Side-chain recognition between a minibinder and TsaC

The target is threonylcarbamoyl-AMP synthase TsaC, and the binder is a helical protein of 82 residues.

Target sequence: MIYLAQTDTTAGFLSQDLEKLNRVKNRPLNQPCLICVSQFSILKNISRVPKKYRNLVRRAKKTTFIYPNSQAIRVVKDHPHARLLDKLGWAYSTSANPHKKGFDIEFAMANADIIIDTKFTQAPASKIYKISKTNIKKIR

Starting binder: QDYDAIMNQVNEGDFDYVDFYVWFFRQLDKIAKNPSKKEQKKLLKKLEKFIKKIFKKVDFTKEEKKFFLSELKELAKKIKNQ

This is the structural model for those sequences.
Amino acid sequence: MIYLAQTDTTAGFLSQDLEKLNRVKNRPLNQPCLICVSQFSILKNISRVPKKYRNLVRRAKKTTFIYPNSQAIRVVKDHPHARLLDKLGWAYSTSANPHKKGFDIEFAMANADIIIDTKFTQAPASKIYKISKTNIKKIR
Amino acid sequence: QDYDAIMNQVNEGDFDYVDFYVWFFRQLDKIAKNPSKKEQKKLLKKLEKFIKKIFKKVDFTKEEKKFFLSELKELAKKIKNQ
Repeated sequence: MIYLAQTDTTAGFLSQDLEKLNRVKNRPLNQPCLICVSQFSILKNISRVPKKYRNLVRRAKKTTFIYPNSQAIRVVKDHPHARLLDKLGWAYSTSANPHKKGFDIEFAMANADIIIDTKFTQAPASKIYKISKTNIKKIR
Repeated sequence: QDYDAIMNQVNEGDFDYVDFYVWFFRQLDKIAKNPSKKEQKKLLKKLEKFIKKIFKKVDFTKEEKKFFLSELKELAKKIKNQ
């Protein structure tokens, strides 16, 4: 099941099936990507949050953390997209807006099983950090 | 093989910045877990050359480029000190 939705950053393809998501993106089937959740409690089930940075991660807004297991996870709060994530629990998420090309809504809709949103805007990208037990590094 | 897939994503517009960062750290982890120090050094040099090729095709900020290079240097240092 592939969802097309407005995320907190851009139009996104979302799925709990990584292989289906990668097929839409014409990528190797096992290529990892971002995981989105709406709750910090769900994040803790997916990855170990280093104890030193637990409160920083819990309080973060519009921020993607890359954990020691190399999983990238964003908690989406205070945005309508959180409603879809609440229903799903978690989802792999990747941009539906092609890199260096104009957004093709007809392509996006044709490659989704469920269309959540039909109007899309571009918001600023999330902050991105690499987090470990002893340090945290800003990527952007 | 993986490198060709990443380059194809860049060329065809299927590239996603966050997904690329995840891929990069997965490569570093694979290299770190390789039991051969000689092979680790070889693979790390290959990854560095590839990352520099990507810098020419993708608009990373100056700070992002420094981040990638710093991570490569950090792993090189760990391999040397094993």

The starting design lays helix 2 across target P32, L34, I66, A72, I128 and I139. Helix 1 and the following loop meet target K25, R27, P28, S95 and the H99 loop, while helix 4 faces target K137 to R140. All structures here are computed, and the binding outcomes are judged from them without any measurement. Each trial mutates the template, meaning the best design so far, and is compared with it.

Trial 1. The D16->N/R26->H variant is predicted to have reduced affinity. Binder N16, in the loop, still hydrogen-bonds to target S95 but lacks aspartate's charge. On helix 2, H26 keeps target P32 and loses the S70 contact of the longer arginine. Either mutation could be responsible.

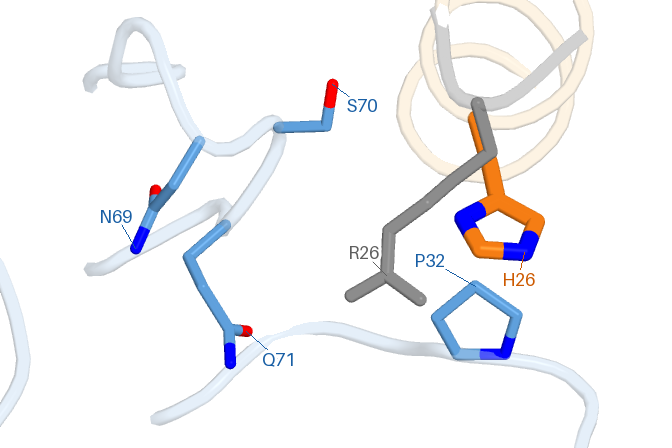
R26->H near target P32 and S70, with the old side chain gray, the new one orange and target residues blue. In every panel, a dashed line is a polar contact in that particular model; the text follows the consensus of the predictions, so the two can differ.

Trial 2. Predicted binding with E64->Y/E71->S worsens sharply. In the template these helix 4 glutamates meet target R140 and K137, the latter through a salt bridge. The variant cannot be placed reliably, so lost charge complementarity is only a plausible explanation.

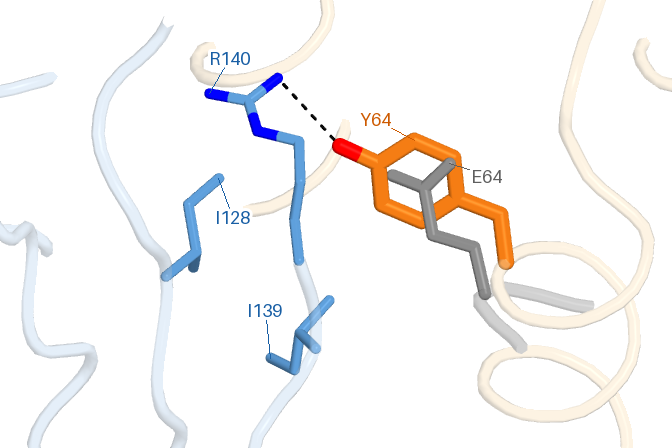
E64->Y with target I128, I139 and R140.

Trial 3. The computed effect of D14->V/D16->M on binding is a reduction. Binder V14 still lies against target K25, but M16 trades a hydrogen bond to the S95 backbone for simple contact. Binder D19 also loses its bond to target T94. Nonpolar side chains probably suit this polar, basic patch poorly.

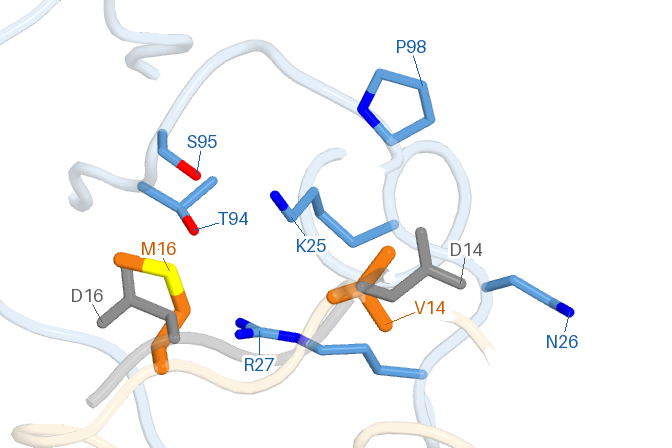
D14->V/D16->M near target K25, R27, T94 and S95.

Trial 4. With Q9->W/V22->W, the modelled association seems to deteriorate. Binder W9 gives up glutamine's hydrogen bond to target Q31. W22 spreads beyond valine's partners, target P32 and A72, to L34, I66 and I128, among others. The binder shifts and loses bonds to target S95, H99 and K101, suggesting that the added bulk displaces it.

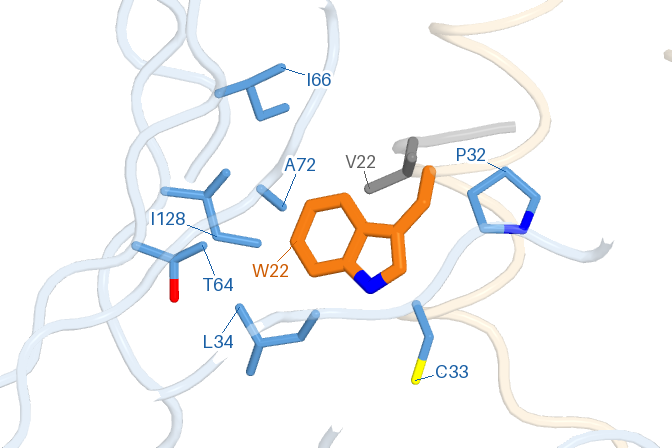
V22->W among target P32, L34, I66, A72 and I128.

Trial 5. Following V22->L/E74->R, the complex is predicted to be less stable. Binder L22 adds contacts with target C33 and Q71, but D19 loses its bond to the L34 backbone. The charge reversal at binder position 74 removes a salt bridge to target K137. Crowding and lost attraction may both contribute.

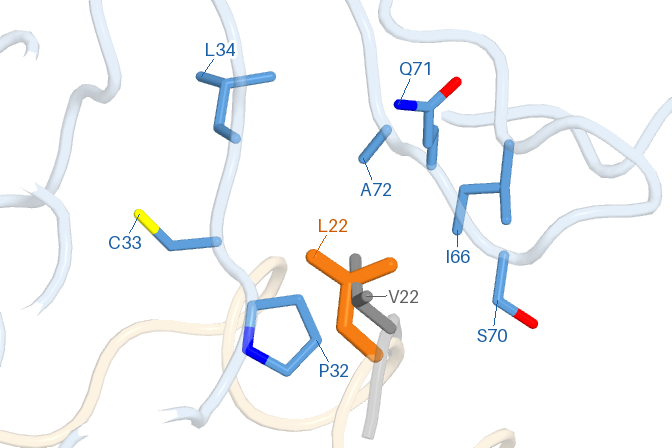
V22->L near target P32, C33, Q71 and A72.

Trial 6. With D16->E/D59->S, predicted binding persists unchanged. The longer E16 keeps the bond to the target S95 backbone and also reaches T94 and R27, while binder S59 bonds through its backbone to target R140. Lost contacts with target H99 and K101 may offset these gains. The template stays.

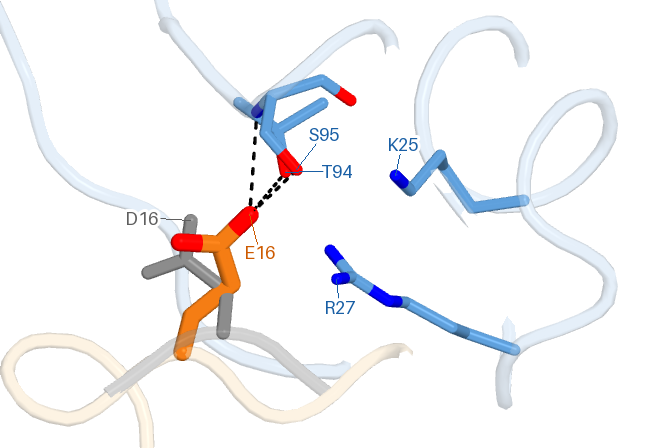
D16->E with target K25, R27, T94 and S95.

Trial 7. The Y17->D/D19->E/E39->K/S70->K variant is affinity-neutral in the model. Binder D17 forms a salt bridge with target R140, which tyrosine only grazed. E19 retains target R27 and T94 but loses the L34 backbone, and binder D16 releases target S95. Binder positions 39 and 70 remain off the interface, and nothing is carried forward.

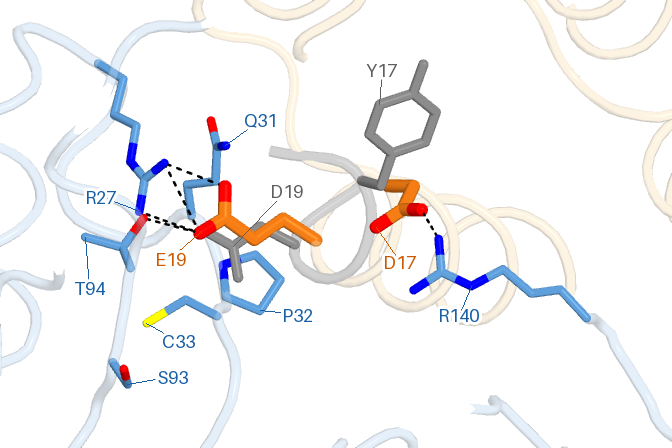
Y17->D/D19->E with target R27, C33, T94 and R140.

Trial 8. Computed binding with Q9->Y/F15->H/D16->S/V18->T worsens greatly. Binder H15 leaves target H99 for the region of R74 and S95, S16 hardly reaches S95, and T18 stays against L34. Y9 lacks the hydrogen bond to target Q31. Backbone bonds to target H99 and K101 also vanish, so the binder loop appears to lose its seating.

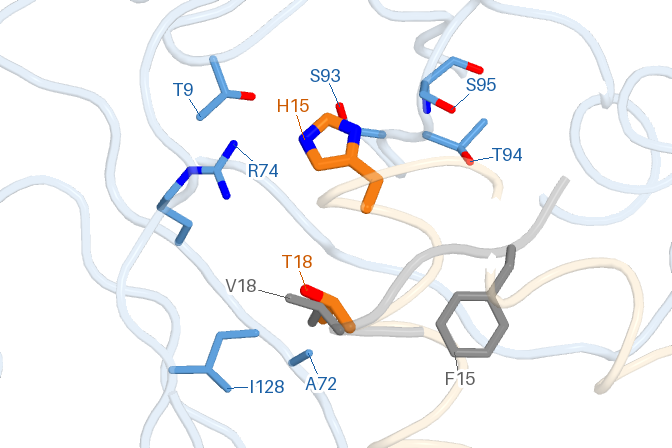
F15->H/V18->T near target R74, T94 and S95, with the old binder superimposed on the new pose.

Trial 9. The predicted effect of E12->Q/E64->H is a large reduction in binding. In the template, binder E12 bonds to target K101 through its backbone and E64 rests against R140. The variant has no dependable placement from which to read contacts. As in trial 2, E64 is replaced, which hints that an acid matters there.

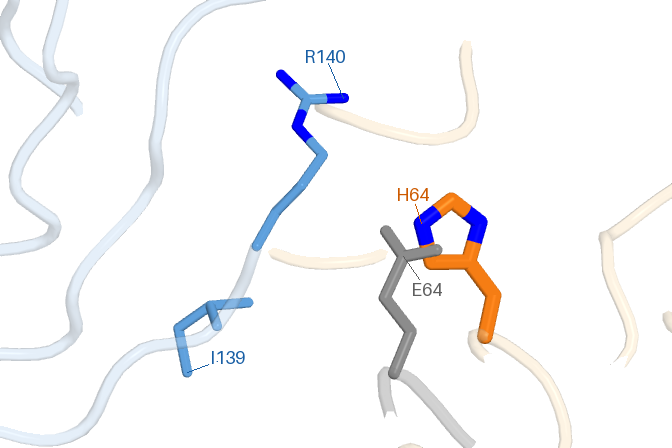
E64->H beside target I139 and R140.

Trial 10. With D19->N/R26->V/K57->N/F67->V, the association seems to weaken in the model. Binder N19 preserves aspartate's hydrogen bonds but not its salt bridge to target R27. The shorter V26, N57 and V67 withdraw from target S70, K100 and K137, respectively. The cost cannot be assigned to any one of these losses.

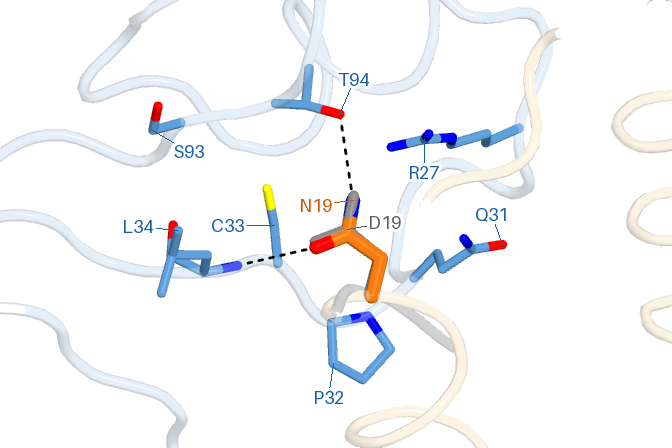
D19->N with target R27, C33, L34 and T94.

Trial 11. Following Y21->F/F25->N, the complex is computed to be more stable. On helix 2, F21 keeps target I128 and I139 without tyrosine's hydroxyl. N25 gives up phenylalanine's contact with I139 but hydrogen-bonds to target S70 and K130. Binder D29 and E71 also gain those polar partners, respectively. The pair plausibly matches a nonpolar patch with a polar rim, and both mutations enter the template.

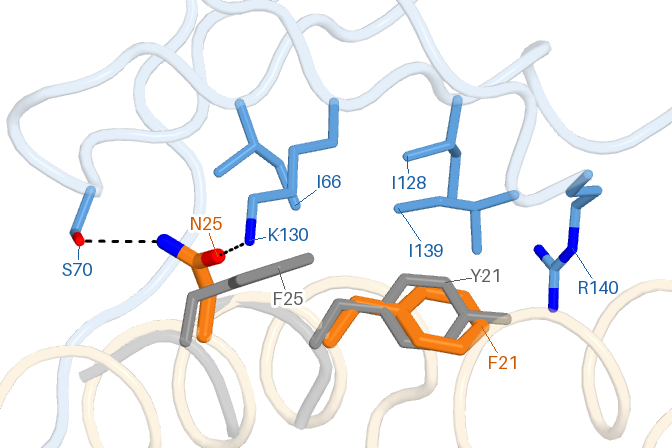
Y21->F/F25->N among target I66, S70, I128, K130 and I139.

Trial 12. For R26->Q/L28->V, modelled binding persists at the template's level. Binder Q26 loses arginine's bond to the target S70 backbone but still touches P32 and S70, while V28 gives up only a marginal contact with target K130. A positive charge at binder position 26 thus appears dispensable. The template is kept.

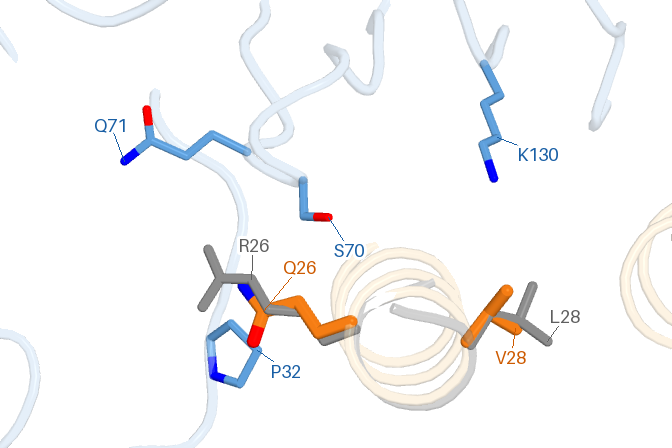
R26->Q/L28->V with target P32, S70 and K130.

Trial 13. The D2->E/Y17->H variant is predicted to be affinity-neutral. Binder position 2 stays clear of the target, and H17 only brushes target H99 and R140, against which tyrosine rests. That ring contact seems to contribute little, and neither mutation is retained.

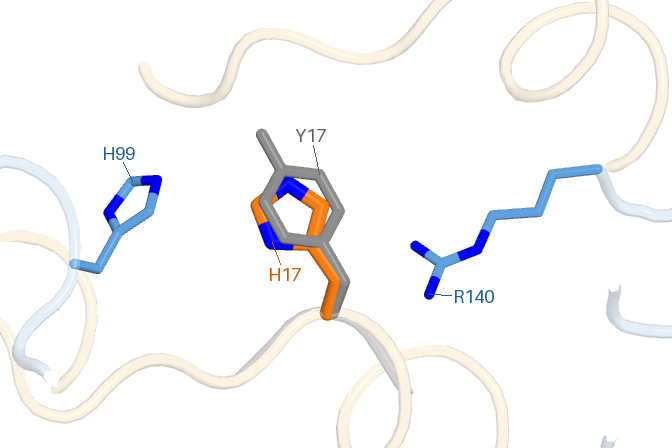
Y17->H with target H99 and R140.

Trial 14. Predicted binding with G13->W/D14->E/F21->E/R26->M worsens markedly. Binder W13 touches target P98 and K101 but loses glycine's backbone bond to H99, while E14 stays with K25. E21 brings a charge beside target I139 and loses I128. M26 loses target S70, as do binder N25 and D29. The disturbed loop and the misplaced charge are both plausible causes.

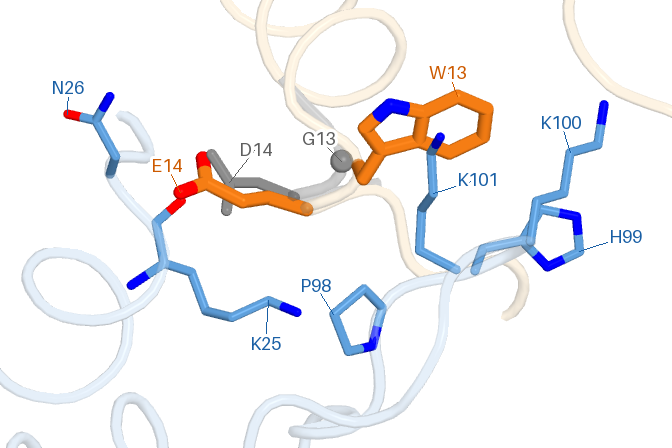
G13->W/D14->E near target K25, P98, H99 and K101.

Trial 15. The computed effect of Q1->M/A5->D/D16->E/V22->A on binding is an improvement. Binder M1 gains contact with target Q31, and D5 stays against P28. E16 keeps the target S95 backbone, adding hydrogen bonds to T94 and S95 and a salt bridge to K25. A22 makes lighter contact than valine, and binder D19 loses target R27 and T94. Since E16 brought no net gain in trial 6, the benefit may depend on the combination. All four mutations enter the template.

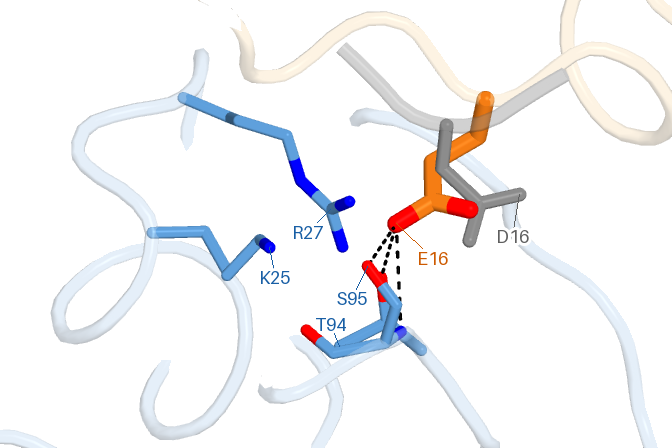
D16->E beside target K25, R27, T94 and S95.

Trial 16. With E16->F/L28->A, the predicted association seems to deteriorate. Binder F16 rests against target L34 but cannot reproduce glutamate's bonds to K25, T94 and S95. A28 loses only a faint contact with target K130, so the lost polar network is the likelier cause.

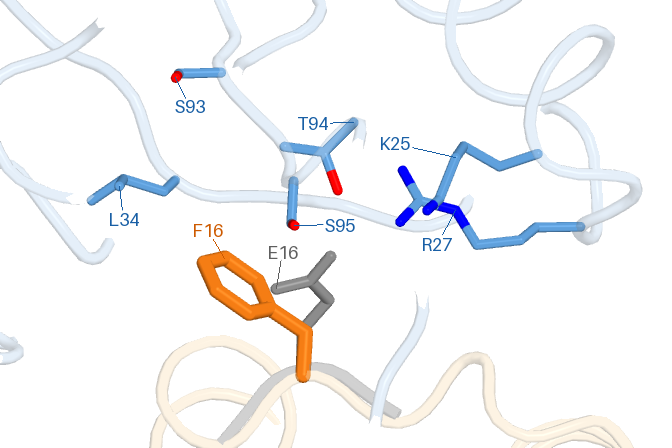
E16->F near target K25, L34, T94 and S95.

Trial 17. Following N25->D/R26->K/E63->D/E64->D, the modelled complex is much less stable. Binder D25 forms a salt bridge with target K130 but drops the bond to S70, and K26 leaves P32 and S70. On helix 4, D63 loses a slight contact, while D64 loses target I139 and the salt bridge to R140. Even chemically conservative mutations can apparently sacrifice the reach and geometry that contacts need.

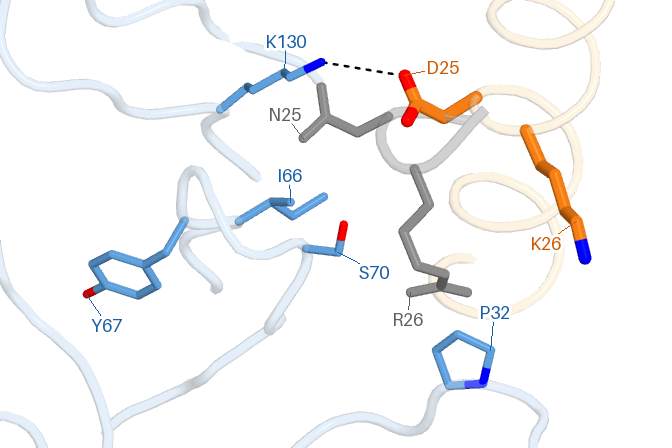
N25->D/R26->K with target P32, I66, S70 and K130.

Trial 18. With A22->Y/L28->H, computed binding deteriorates severely. Neither new side chain holds a steady contact, whereas alanine and leucine lightly touched the target. The binder moves, and helix 1 loses contacts with target R27, P28 and K101. Together with trials 4 and 5, this suggests little room at binder position 22.

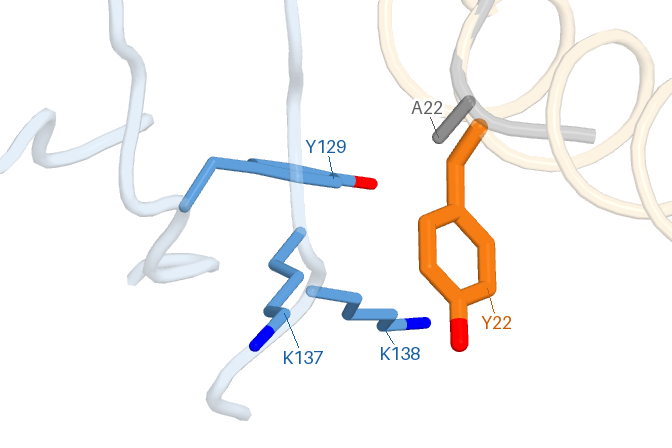
A22->Y with target Y129, K137 and K138, the old binder overlaid on the new pose.

Trial 19. The E12->R/F15->H/E16->T/E63->V variant is predicted to lower affinity. Binder R12 keeps its backbone bond to target K101 and adds a bond to the N26 backbone. H15 remains against target H99, and V63 remains peripheral. The short T16 scarcely reaches target T94 and S95 and loses K25, which probably explains the decline.

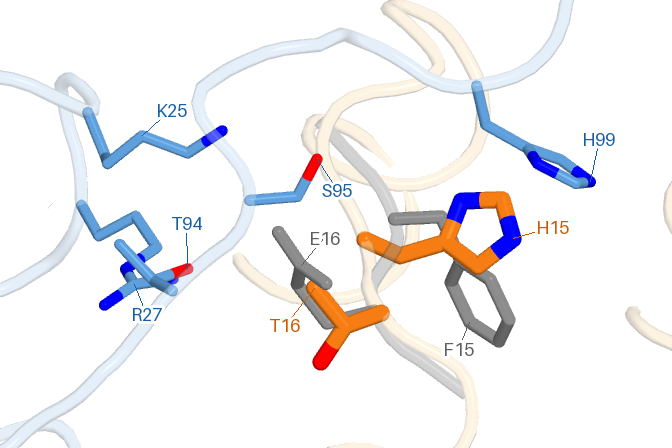
F15->H/E16->T near target K25, T94, S95 and H99.

The best design is that of trial 15, carrying Q1->M/A5->D/D16->E/Y21->F/V22->A/F25->N. Its interface is modelled with confidence, and it is predicted to bind far better than the starting design.

Final binder: MDYDDIMNQVNEGDFEYVDFFAWFNRQLDKIAKNPSKKEQKKLLKKLEKFIKKIFKKVDFTKEEKKFFLSELKELAKKIKNQ

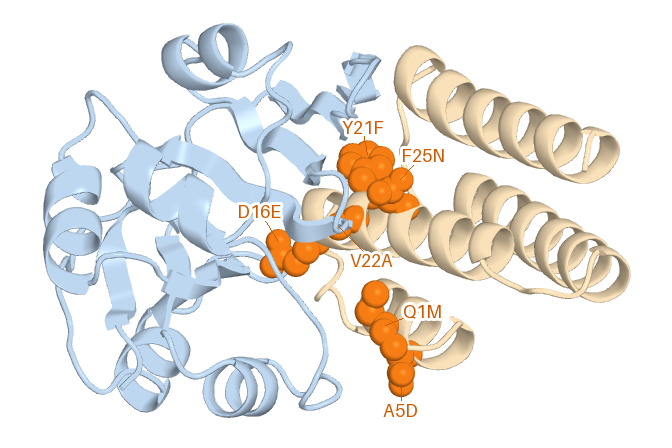
The final complex, with the target pale blue, the binder pale orange and side chains that differ from the start as orange spheres.

The predictions favor a compact nonpolar center bordered by well-placed polar groups, although every trial combines mutations and so the individual preferences are inferences. Binder V18, F21 and F67 cover target L34, I128 and I139, with a small residue at position 22. Binder position 16 favors an acid that reaches target S95, with glutamate also engaging K25 and T94. Binder N25 bridges target S70 and K130, and position 26 suits arginine or glutamine against target P32 and S70.

At the edges, the favored designs keep binder E64, E71 and E74 opposite target R140, K130 and K137, and the backbone of binder E12 and G13 bonded to target K101 and H99. The predictions argue against bulk at binder positions 13 and 22, charge at 21, uncharged residues at 16, and shortening or neutralizing E64.